The binder covers a largely nonpolar helical surface of its target, together with neighboring loops and strands. That target is a lipocalin/cytosolic fatty-acid binding domain-containing protein from Panagrolaimidae, and the binder is a 63-residue miniprotein.

Target sequence: MDAFIGKWEHVECENFDAYMKQIGVGMIQRKMAGALKPTITYEKNGNKWKITVASSVKNTVTEFELDVEFEETTPDGRKAKSTFHFENGKLIQIQKSDKDSRFERWIEGDHLITTGECEGVKYKRVNKRV

Starting binder sequence: GKEEKIREFEEYTKKPDPEFRRVAMELLKEELEKVPGDYEEKEQRVLREMMKEVDTVPLILQQ

The two are predicted to dock like this:
Amino acid sequence: MDAFIGKWEHVECENFDAYMKQIGVGMIQRKMAGALKPTITYEKNGNKWKITVASSVKNTVTEFELDVEFEETTPDGRKAKSTFHFENGKLIQIQKSDKDSRFERWIEGDHLITTGECEGVKYKRVNKRV
Amino acid sequence: GKEEKIREFEEYTKKPDPEFRRVAMELLKEELEKVPGDYEEKEQRVLREMMKEVDTVPLILQQ
């Protein structure tokens, strides 16, 4: 998982509007989110990981340990419980709420690939190492 | 009035992302147009909710 460490700039995202709609994000936030191109930074300190999503609006931070469930608030304001697993070169996140999501993240060369899925609706994001 | 709320929101979103600001300003204007007449309390509520939307959008991008 150490290959994730570093800074990743936005390249593209496919079907994110449909995914956001599926998880209950309203039209206003979906349009605003489509106008942002955040930078993602992964850091490690011992067993703790820190993901920072930086945009011109605000930075957000997620902190976790692999295989340790933690609480978070989803973008649409729902409470969720998330666990991150690292398997076969993929960082897997299981997010449990009233609607469950599964995320997979992996590296292809200098690109960070993210997929997320809720109830059969899937998106794909690509970032590039800076 | 609505013009005052528009100016206040423009200042709130003045950060250096012109595409985001353009989208956010259009959405604010659309929401304010739904408020009939000059209802200061309702206009202020729209402004506050739109500011909250701006503040929480970054959480979507963590996905």
């Amino acid at each position: 998982m150490d290959a994730f460490i570093g800074k990743w700039e936005h390249v593209e995202c496919e079907n994110f509007d449909a995914y956001m709609k599926q998880i209950g994000v309203g039209m206003i936030q979906r349009k605003m989110a489509g106008a942002l191109k955040p930078t993602i930074t992964y850091e490690k300190n011992g067993n703790k990981w820190k993901i920072t999503v930086a945009s011109s609006v605000k930075n957000t931070v997620t902190e976790f340990e692999l295989d340790v469930e933690f609480e978070e608030t989803t973008p649409d304001g729902r409470k969720a419980k998330s666990t991150f697993h690292f398997e076969n070169g993929k960082l897997i996140q299981i997010q449990k709420s009233d609607k469950d999501s599964r995320f997979e993240r992996w590296i292809e060369g200098d690109h960070l690939i993210t997929t997320g899925e809720c109830e059969g609706v899937k998106y794909k994001r690509v970032n590039k190492r800076v | 009035g609505k013009e005052e709320k528009i100016r206040e929101f423009e200042e709130y979103t003045k950060k250096p992302d012109p595409e985001f600001r353009r989208v956010a300003m259009e959405l604010l204007k659309e929401e304010l147009e739904k408020v009939p007449g000059d209802y200061e309390e309702k206009e202020q509520r729209v402004l506050r909710e739109m500011m909250k939307e701006v503040d929480t959008v970054p959480l979507i991008l963590q996905q």

Every structure here is predicted, and every outcome comes from scoring a predicted interface, with nothing measured. Each design makes changes to the binder that is best so far, the working design, and is compared with it.

The first design is Glu53Asp + Asp55Arg, both in helix 3. Binder Glu53 lies against target Ile28, Gln29 and Met32 and hydrogen-bonds to Gln29, while binder Asp55 only grazes target Lys58. The pair is expected to reduce affinity sharply. The binder can no longer be placed reliably, so there are no contacts to show which change is responsible.

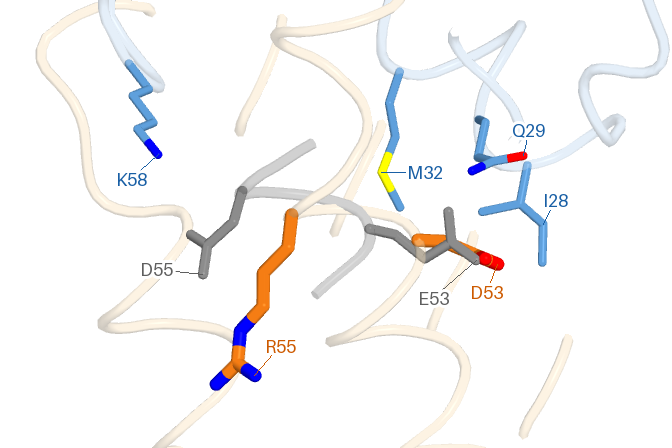
Glu53Asp + Asp55Arg, with old side chains in gray, new ones in orange, and target Ile28, Gln29, Met32 and Lys58 in blue. Each close-up shows one of several predicted models, with close polar atoms joined by dashes; a bond that most other predictions lack is treated as absent in the text.

Glu19Trp + Glu53Lys replaces the same helix 3 glutamate and another in helix 2 that rests on target Ala35. This design scores far below the start and yields no dependable complex. Either the bulky indole or the reversed charge could be the cause.

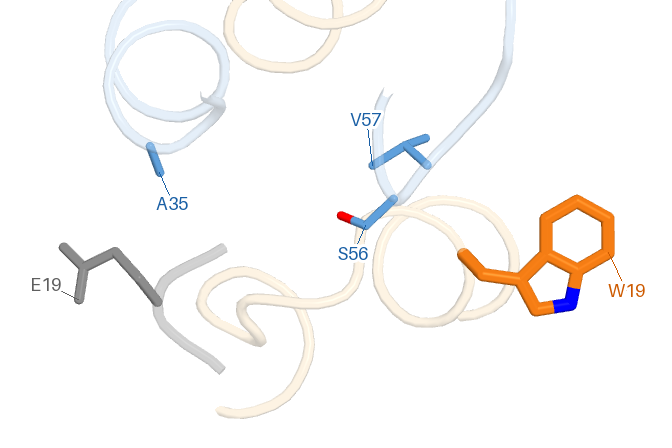
Glu19Trp laid onto the earlier pose, near target Ala35, Ser56 and Val57.

In Pro16Glu + Gln62Lys, the loop proline has no lasting target contact, while the helix 3 glutamine touches target Thr60 and hydrogen-bonds to Thr62. The pair is expected to enhance affinity and becomes the working design. Binder Glu16 meets target Val57 and hydrogen-bonds to its backbone, and binder Lys62 stays against target Thr60 while forming a salt bridge with Glu72. Either new polar link may contribute.

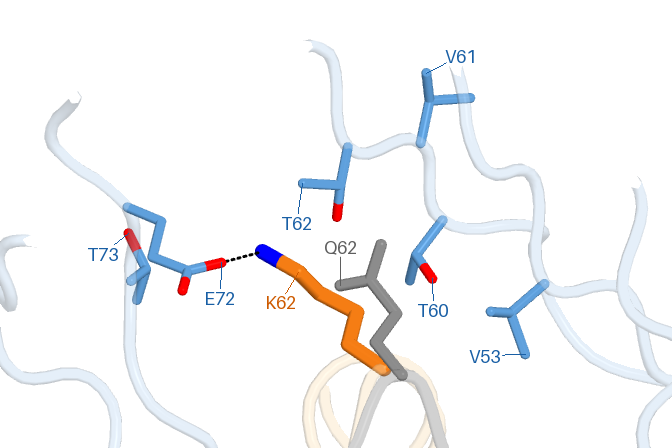
Gln62Lys among target Val53, Thr60, Thr62, Glu72 and Thr73.

Glu19Val replaces a glutamate that now forms a salt bridge with target Lys37. The result is expected to be a much weaker binder. Valine scarcely reaches target Met32, and the binder shifts, bringing helix 2 onto target Ile28 and Met32 while its loop lets go of target Ser56 and Val57. A polar contact at position 19 may hold this end in register.

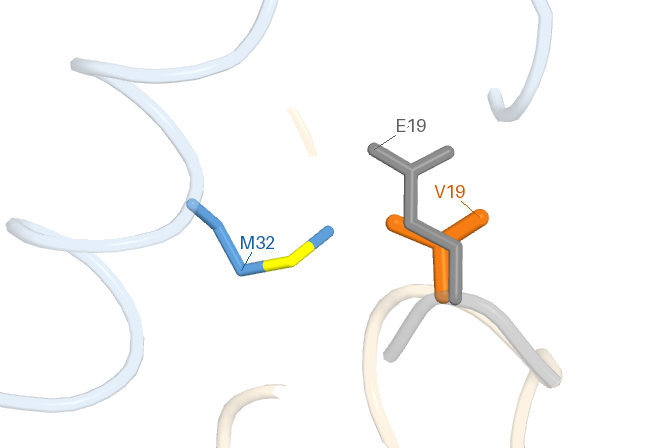
Glu19Val near target Met32, with the old binder laid onto the new pose.

Glu16Leu exchanges the loop residue that hydrogen-bonds to the backbone of target Val57. It scores below the working design. Leucine touches target Ser56 and Val57, but its side chain cannot hydrogen-bond, and the nonpolar contact apparently does not compensate.

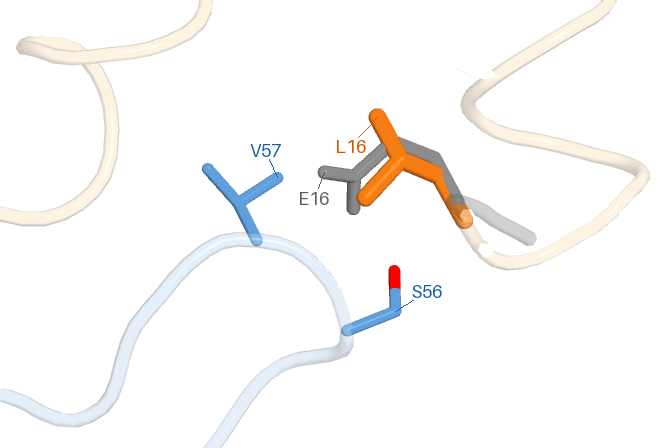
Glu16Leu beside target Ser56 and Val57.

Asp17His + Leu27Glu alters a loop aspartate with a backbone hydrogen bond to target Ser56 and a helix 2 leucine lying across target Ile28, Lys31 and Met32. Together they are expected to hurt badly, and no reliable binding mode emerges. Burying a carboxylate against nonpolar side chains is a plausible cost, though the histidine may also matter.

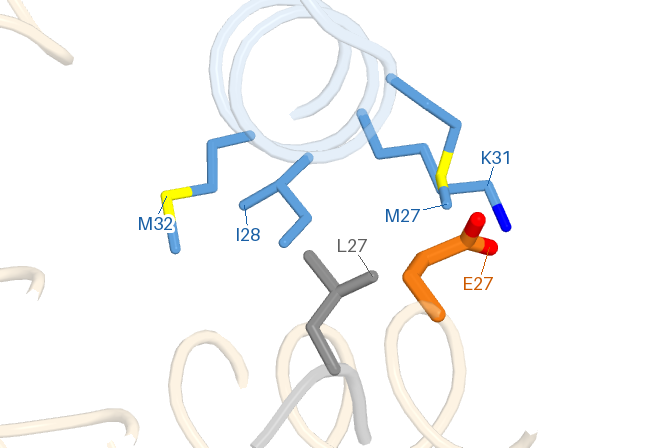
Leu27Glu laid onto the earlier pose, with target Met27, Ile28, Lys31 and Met32.

Glu19Ala + Lys62Glu changes the binder's salt-bridge partners for target Lys37 and Glu72, respectively. This design is expected to be a weaker binder. Both bridges disappear: the alanine only brushes target Met32, and the new glutamate sits by target Pro38 and Val53. The binder shifts much as it does with Glu19Val, again suggesting that position 19 helps set the pose.

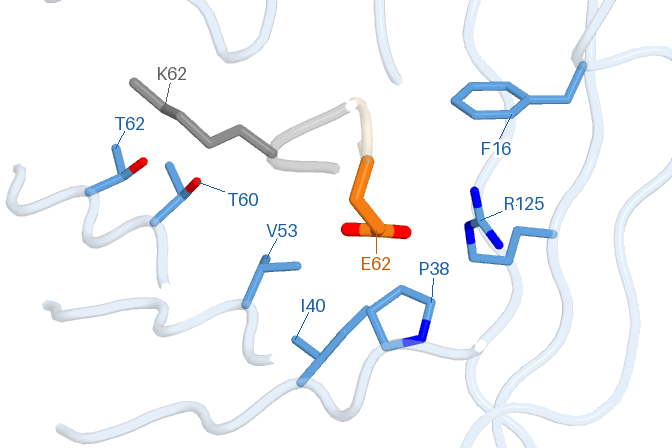
Lys62Glu with target Pro38, Val53, Thr60, Thr62 and Arg125.

Next comes Glu16Gln + Leu61Tyr, where the glutamate holds the backbone of target Val57 and the helix 3 leucine nestles against target Leu36 and Pro38. The pair scores far below the working design, with its placement uncertain. Tyrosine may be too large or polar for the leucine's niche, but its effect cannot be separated from the glutamine's.

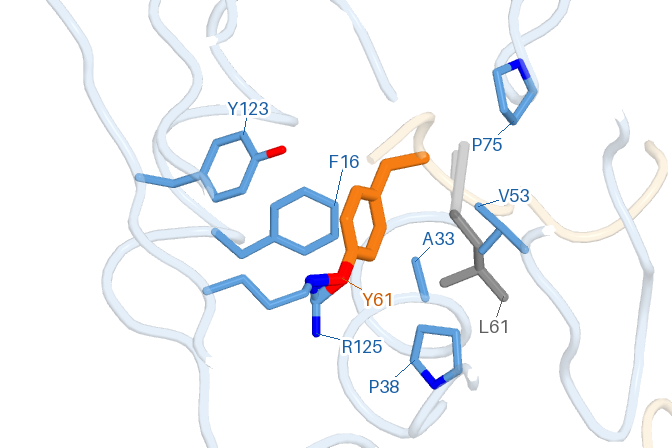
Leu61Tyr among target Phe16, Ala33, Pro38, Val53 and Pro75.

Glu19Asn + Glu53Ser replaces the partner of target Lys37 and the glutamate spanning target Ile28, Gln29 and Met32. These changes are expected to help, and both carry forward. Binder Asn19 hydrogen-bonds to the backbone of target Ala35, while binder Ser53 touches only target Met32. A neutral hydrogen bond seems able to anchor position 19, and in this combination the bonds from position 53 to target Gln29 are dispensable.

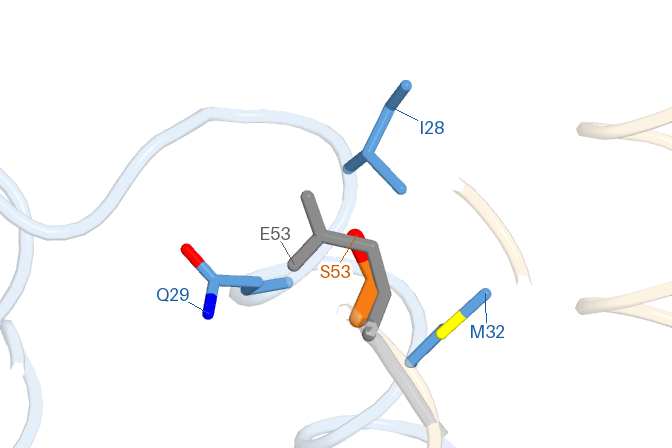
Glu53Ser beside target Ile28, Gln29 and Met32.

Phe20Asn + Ile60Phe involves two nonpolar binder residues. Phe20 in helix 2 contacts target Met32, Leu36 and Val57, and Ile60 in helix 3 is surrounded by target Phe16, Met20, Val25, Gln29, Ala33 and Pro75. The design is expected to be a far weaker binder, and its docking is unreliable. Asparagine probably gives up hydrophobic contact, phenylalanine may overfill the pocket, and either could suffice.

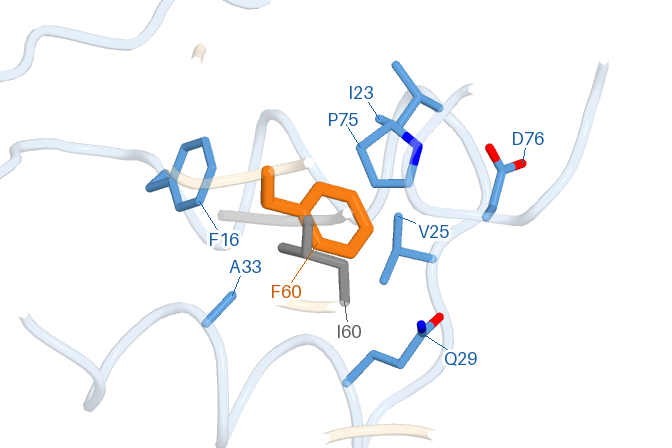
Ile60Phe among target Phe16, Val25, Gln29, Ala33 and Pro75.

Asp17Pro changes the loop residue that makes a backbone hydrogen bond to target Ser56. It scores above the working design and takes its place. Proline rests against that serine without the bond, and binder Val57 gains contact with target Gln29, although binder Phe20 and Pro58 leave target Val57. The contacts do not readily explain the gain; proline may stiffen the loop in a useful shape.

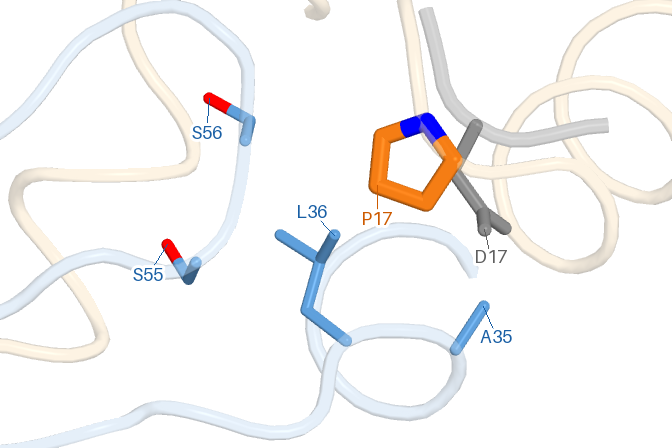
Asp17Pro near target Ala35, Leu36, Ser55 and Ser56.

Val57Ser swaps a helix 3 valine seated on target Gln29, Met32 and Ala33. The change is expected to reduce affinity greatly, leaving no trustworthy model of the complex. Serine is smaller and polar, so it likely covers this hydrophobic patch poorly.

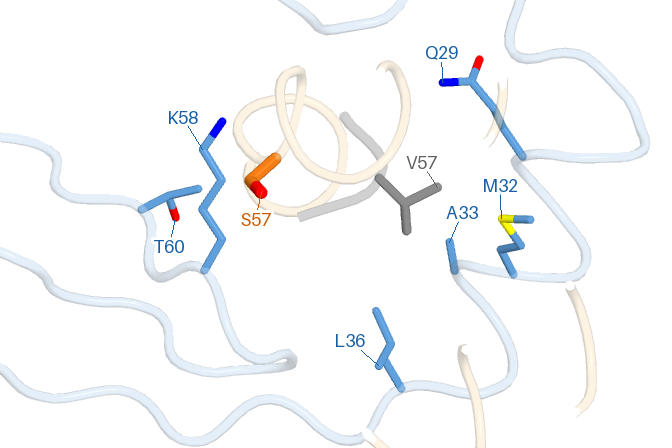
Val57Ser laid onto the earlier pose, facing target Gln29, Met32, Ala33 and Leu36.

Glu49Phe + Pro58His also falls in helix 3, where the glutamate has no consistent target partner and the proline touches target Lys58. This is expected to be a stronger binder and becomes the working design. Binder Phe49 reaches target Ile28, binder His58 contacts target Lys58 and Thr60, and binder Asp55 gains a backbone hydrogen bond to that lysine. Added nonpolar coverage, a more regular helix without proline, or both could account for the gain.

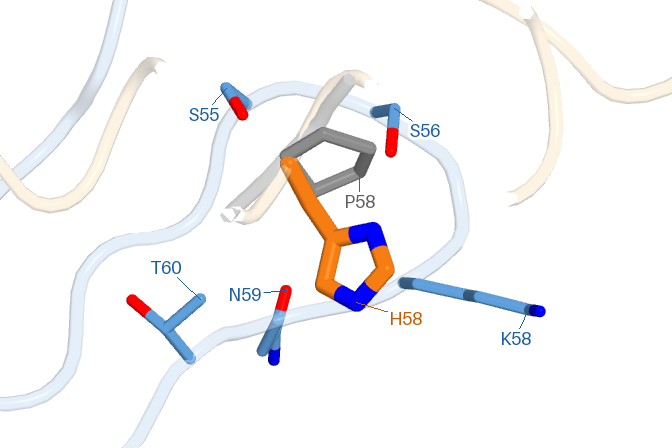
Pro58His beside target Ser55, Ser56, Lys58, Asn59 and Thr60.

Leu27Tyr puts an aromatic ring where the helix 2 leucine meets target Ile28, Lys31 and Met32. It scores far below the working design. Tyrosine keeps the isoleucine and lysine contacts, but both it and binder Val54 lose target Met32, and binder Glu16 loses its bond to the target backbone. The larger ring seems to disturb how both helices sit around the methionine.

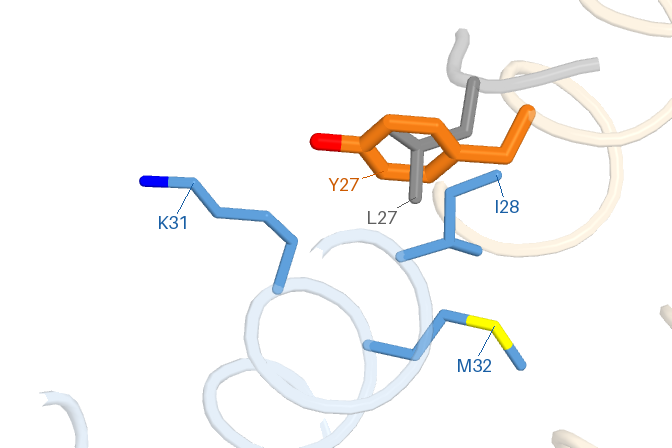
Leu27Tyr with target Ile28, Lys31 and Met32.

In Ala24Glu + Gln63Arg, the helix 2 alanine lies just within reach of target Met32, while the terminal glutamine touches target Pro75 and Phe103 and makes a backbone hydrogen bond to Tyr123. The pair is expected to hurt severely, and the prediction settles on no credible arrangement. Both changes bring bulk and charge near nonpolar groups, so either may be at fault.

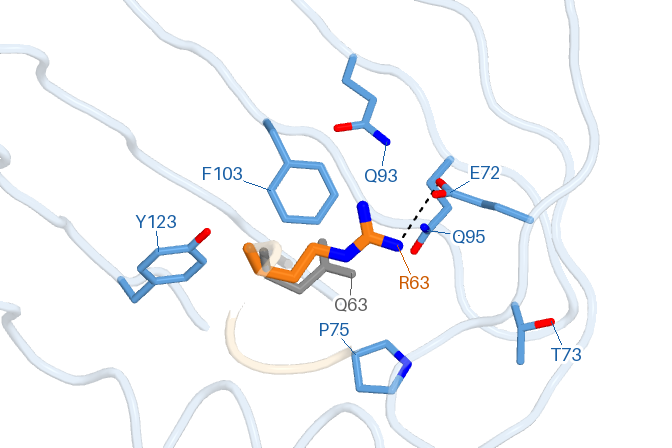
Gln63Arg among target Glu72, Pro75, Gln95, Phe103 and Tyr123.

Glu16Tyr returns to the loop glutamate bonded to the backbone of target Val57. The change is expected to reduce affinity. Tyrosine still touches that valine but makes no hydrogen bond, and binder Asn19 loses its bond to target Ala35. As with leucine, a hydrophobic contact appears a poor substitute for the polar link.

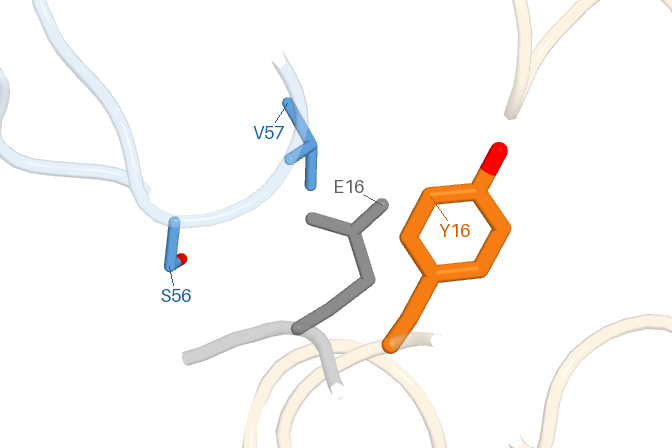
Glu16Tyr next to target Ser56 and Val57.

Val57Leu + Lys62His alters a valine now on target Met32, Ala33 and Leu36, and a lysine that touches target Thr60, pairs with Glu72 and hydrogen-bonds to the Thr73 backbone. The design scores far below the working design. Leucine retains the valine's contacts and adds target Gln29, whereas histidine merely skims target Val53 and Arg105. Losing the lysine's polar links is a likely cost, though the larger leucine may also unsettle the fit.

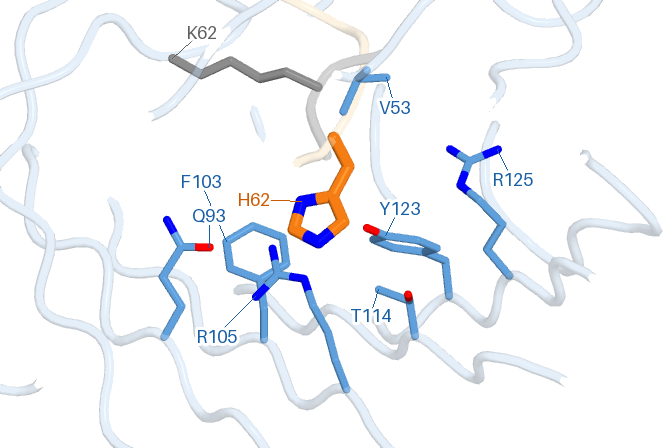
Lys62His with target Val53, Phe103, Arg105, Tyr123 and Arg125.

The best design overall carries Pro16Glu + Asp17Pro + Glu19Asn + Glu49Phe + Glu53Ser + Pro58His + Gln62Lys. It scores far above the start, and its interface is predicted with confidence.

Final binder sequence: GKEEKIREFEEYTKKEPPNFRRVAMELLKEELEKVPGDYEEKEQRVLRFMMKSVDTVHLILKQ

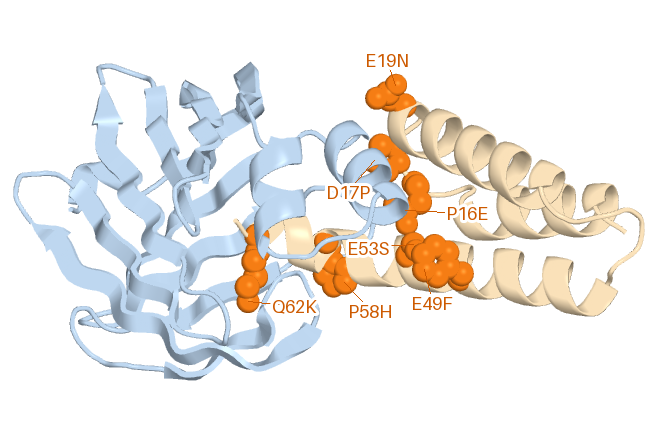
The whole final complex, with the target pale blue, the binder pale orange, and side chains that differ from the start as orange spheres.

The predictions favor a closely fitted hydrophobic center. Binder Phe20, Leu27, Val54 and Val57 surround target Met32, binder Phe49 and Met50 cover target Ile28, and binder Ile60 and Leu61 settle near target Phe16 and Pro38, respectively. Single changes argue against tyrosine at binder position 27 and serine at 57. Paired changes caution, less firmly, against a polar residue at 20, aromatic rings at 60 or 61, and charged side chains at 24, 27 or 63.

Around that center, the predictions favor specific polar links from the binder: Glu16 to the backbone of target Val57, Asn19 to the backbone of target Ala35, and Lys62 to target Glu72, although position 62 is never changed alone. Proline suits binder position 17, and Ser53 and His58 each belong to a favorable pair. Hydrophobic replacements at binder positions 16 and 19 are best avoided, since these edges appear to need side chains that can make a hydrogen bond or salt bridge to the target.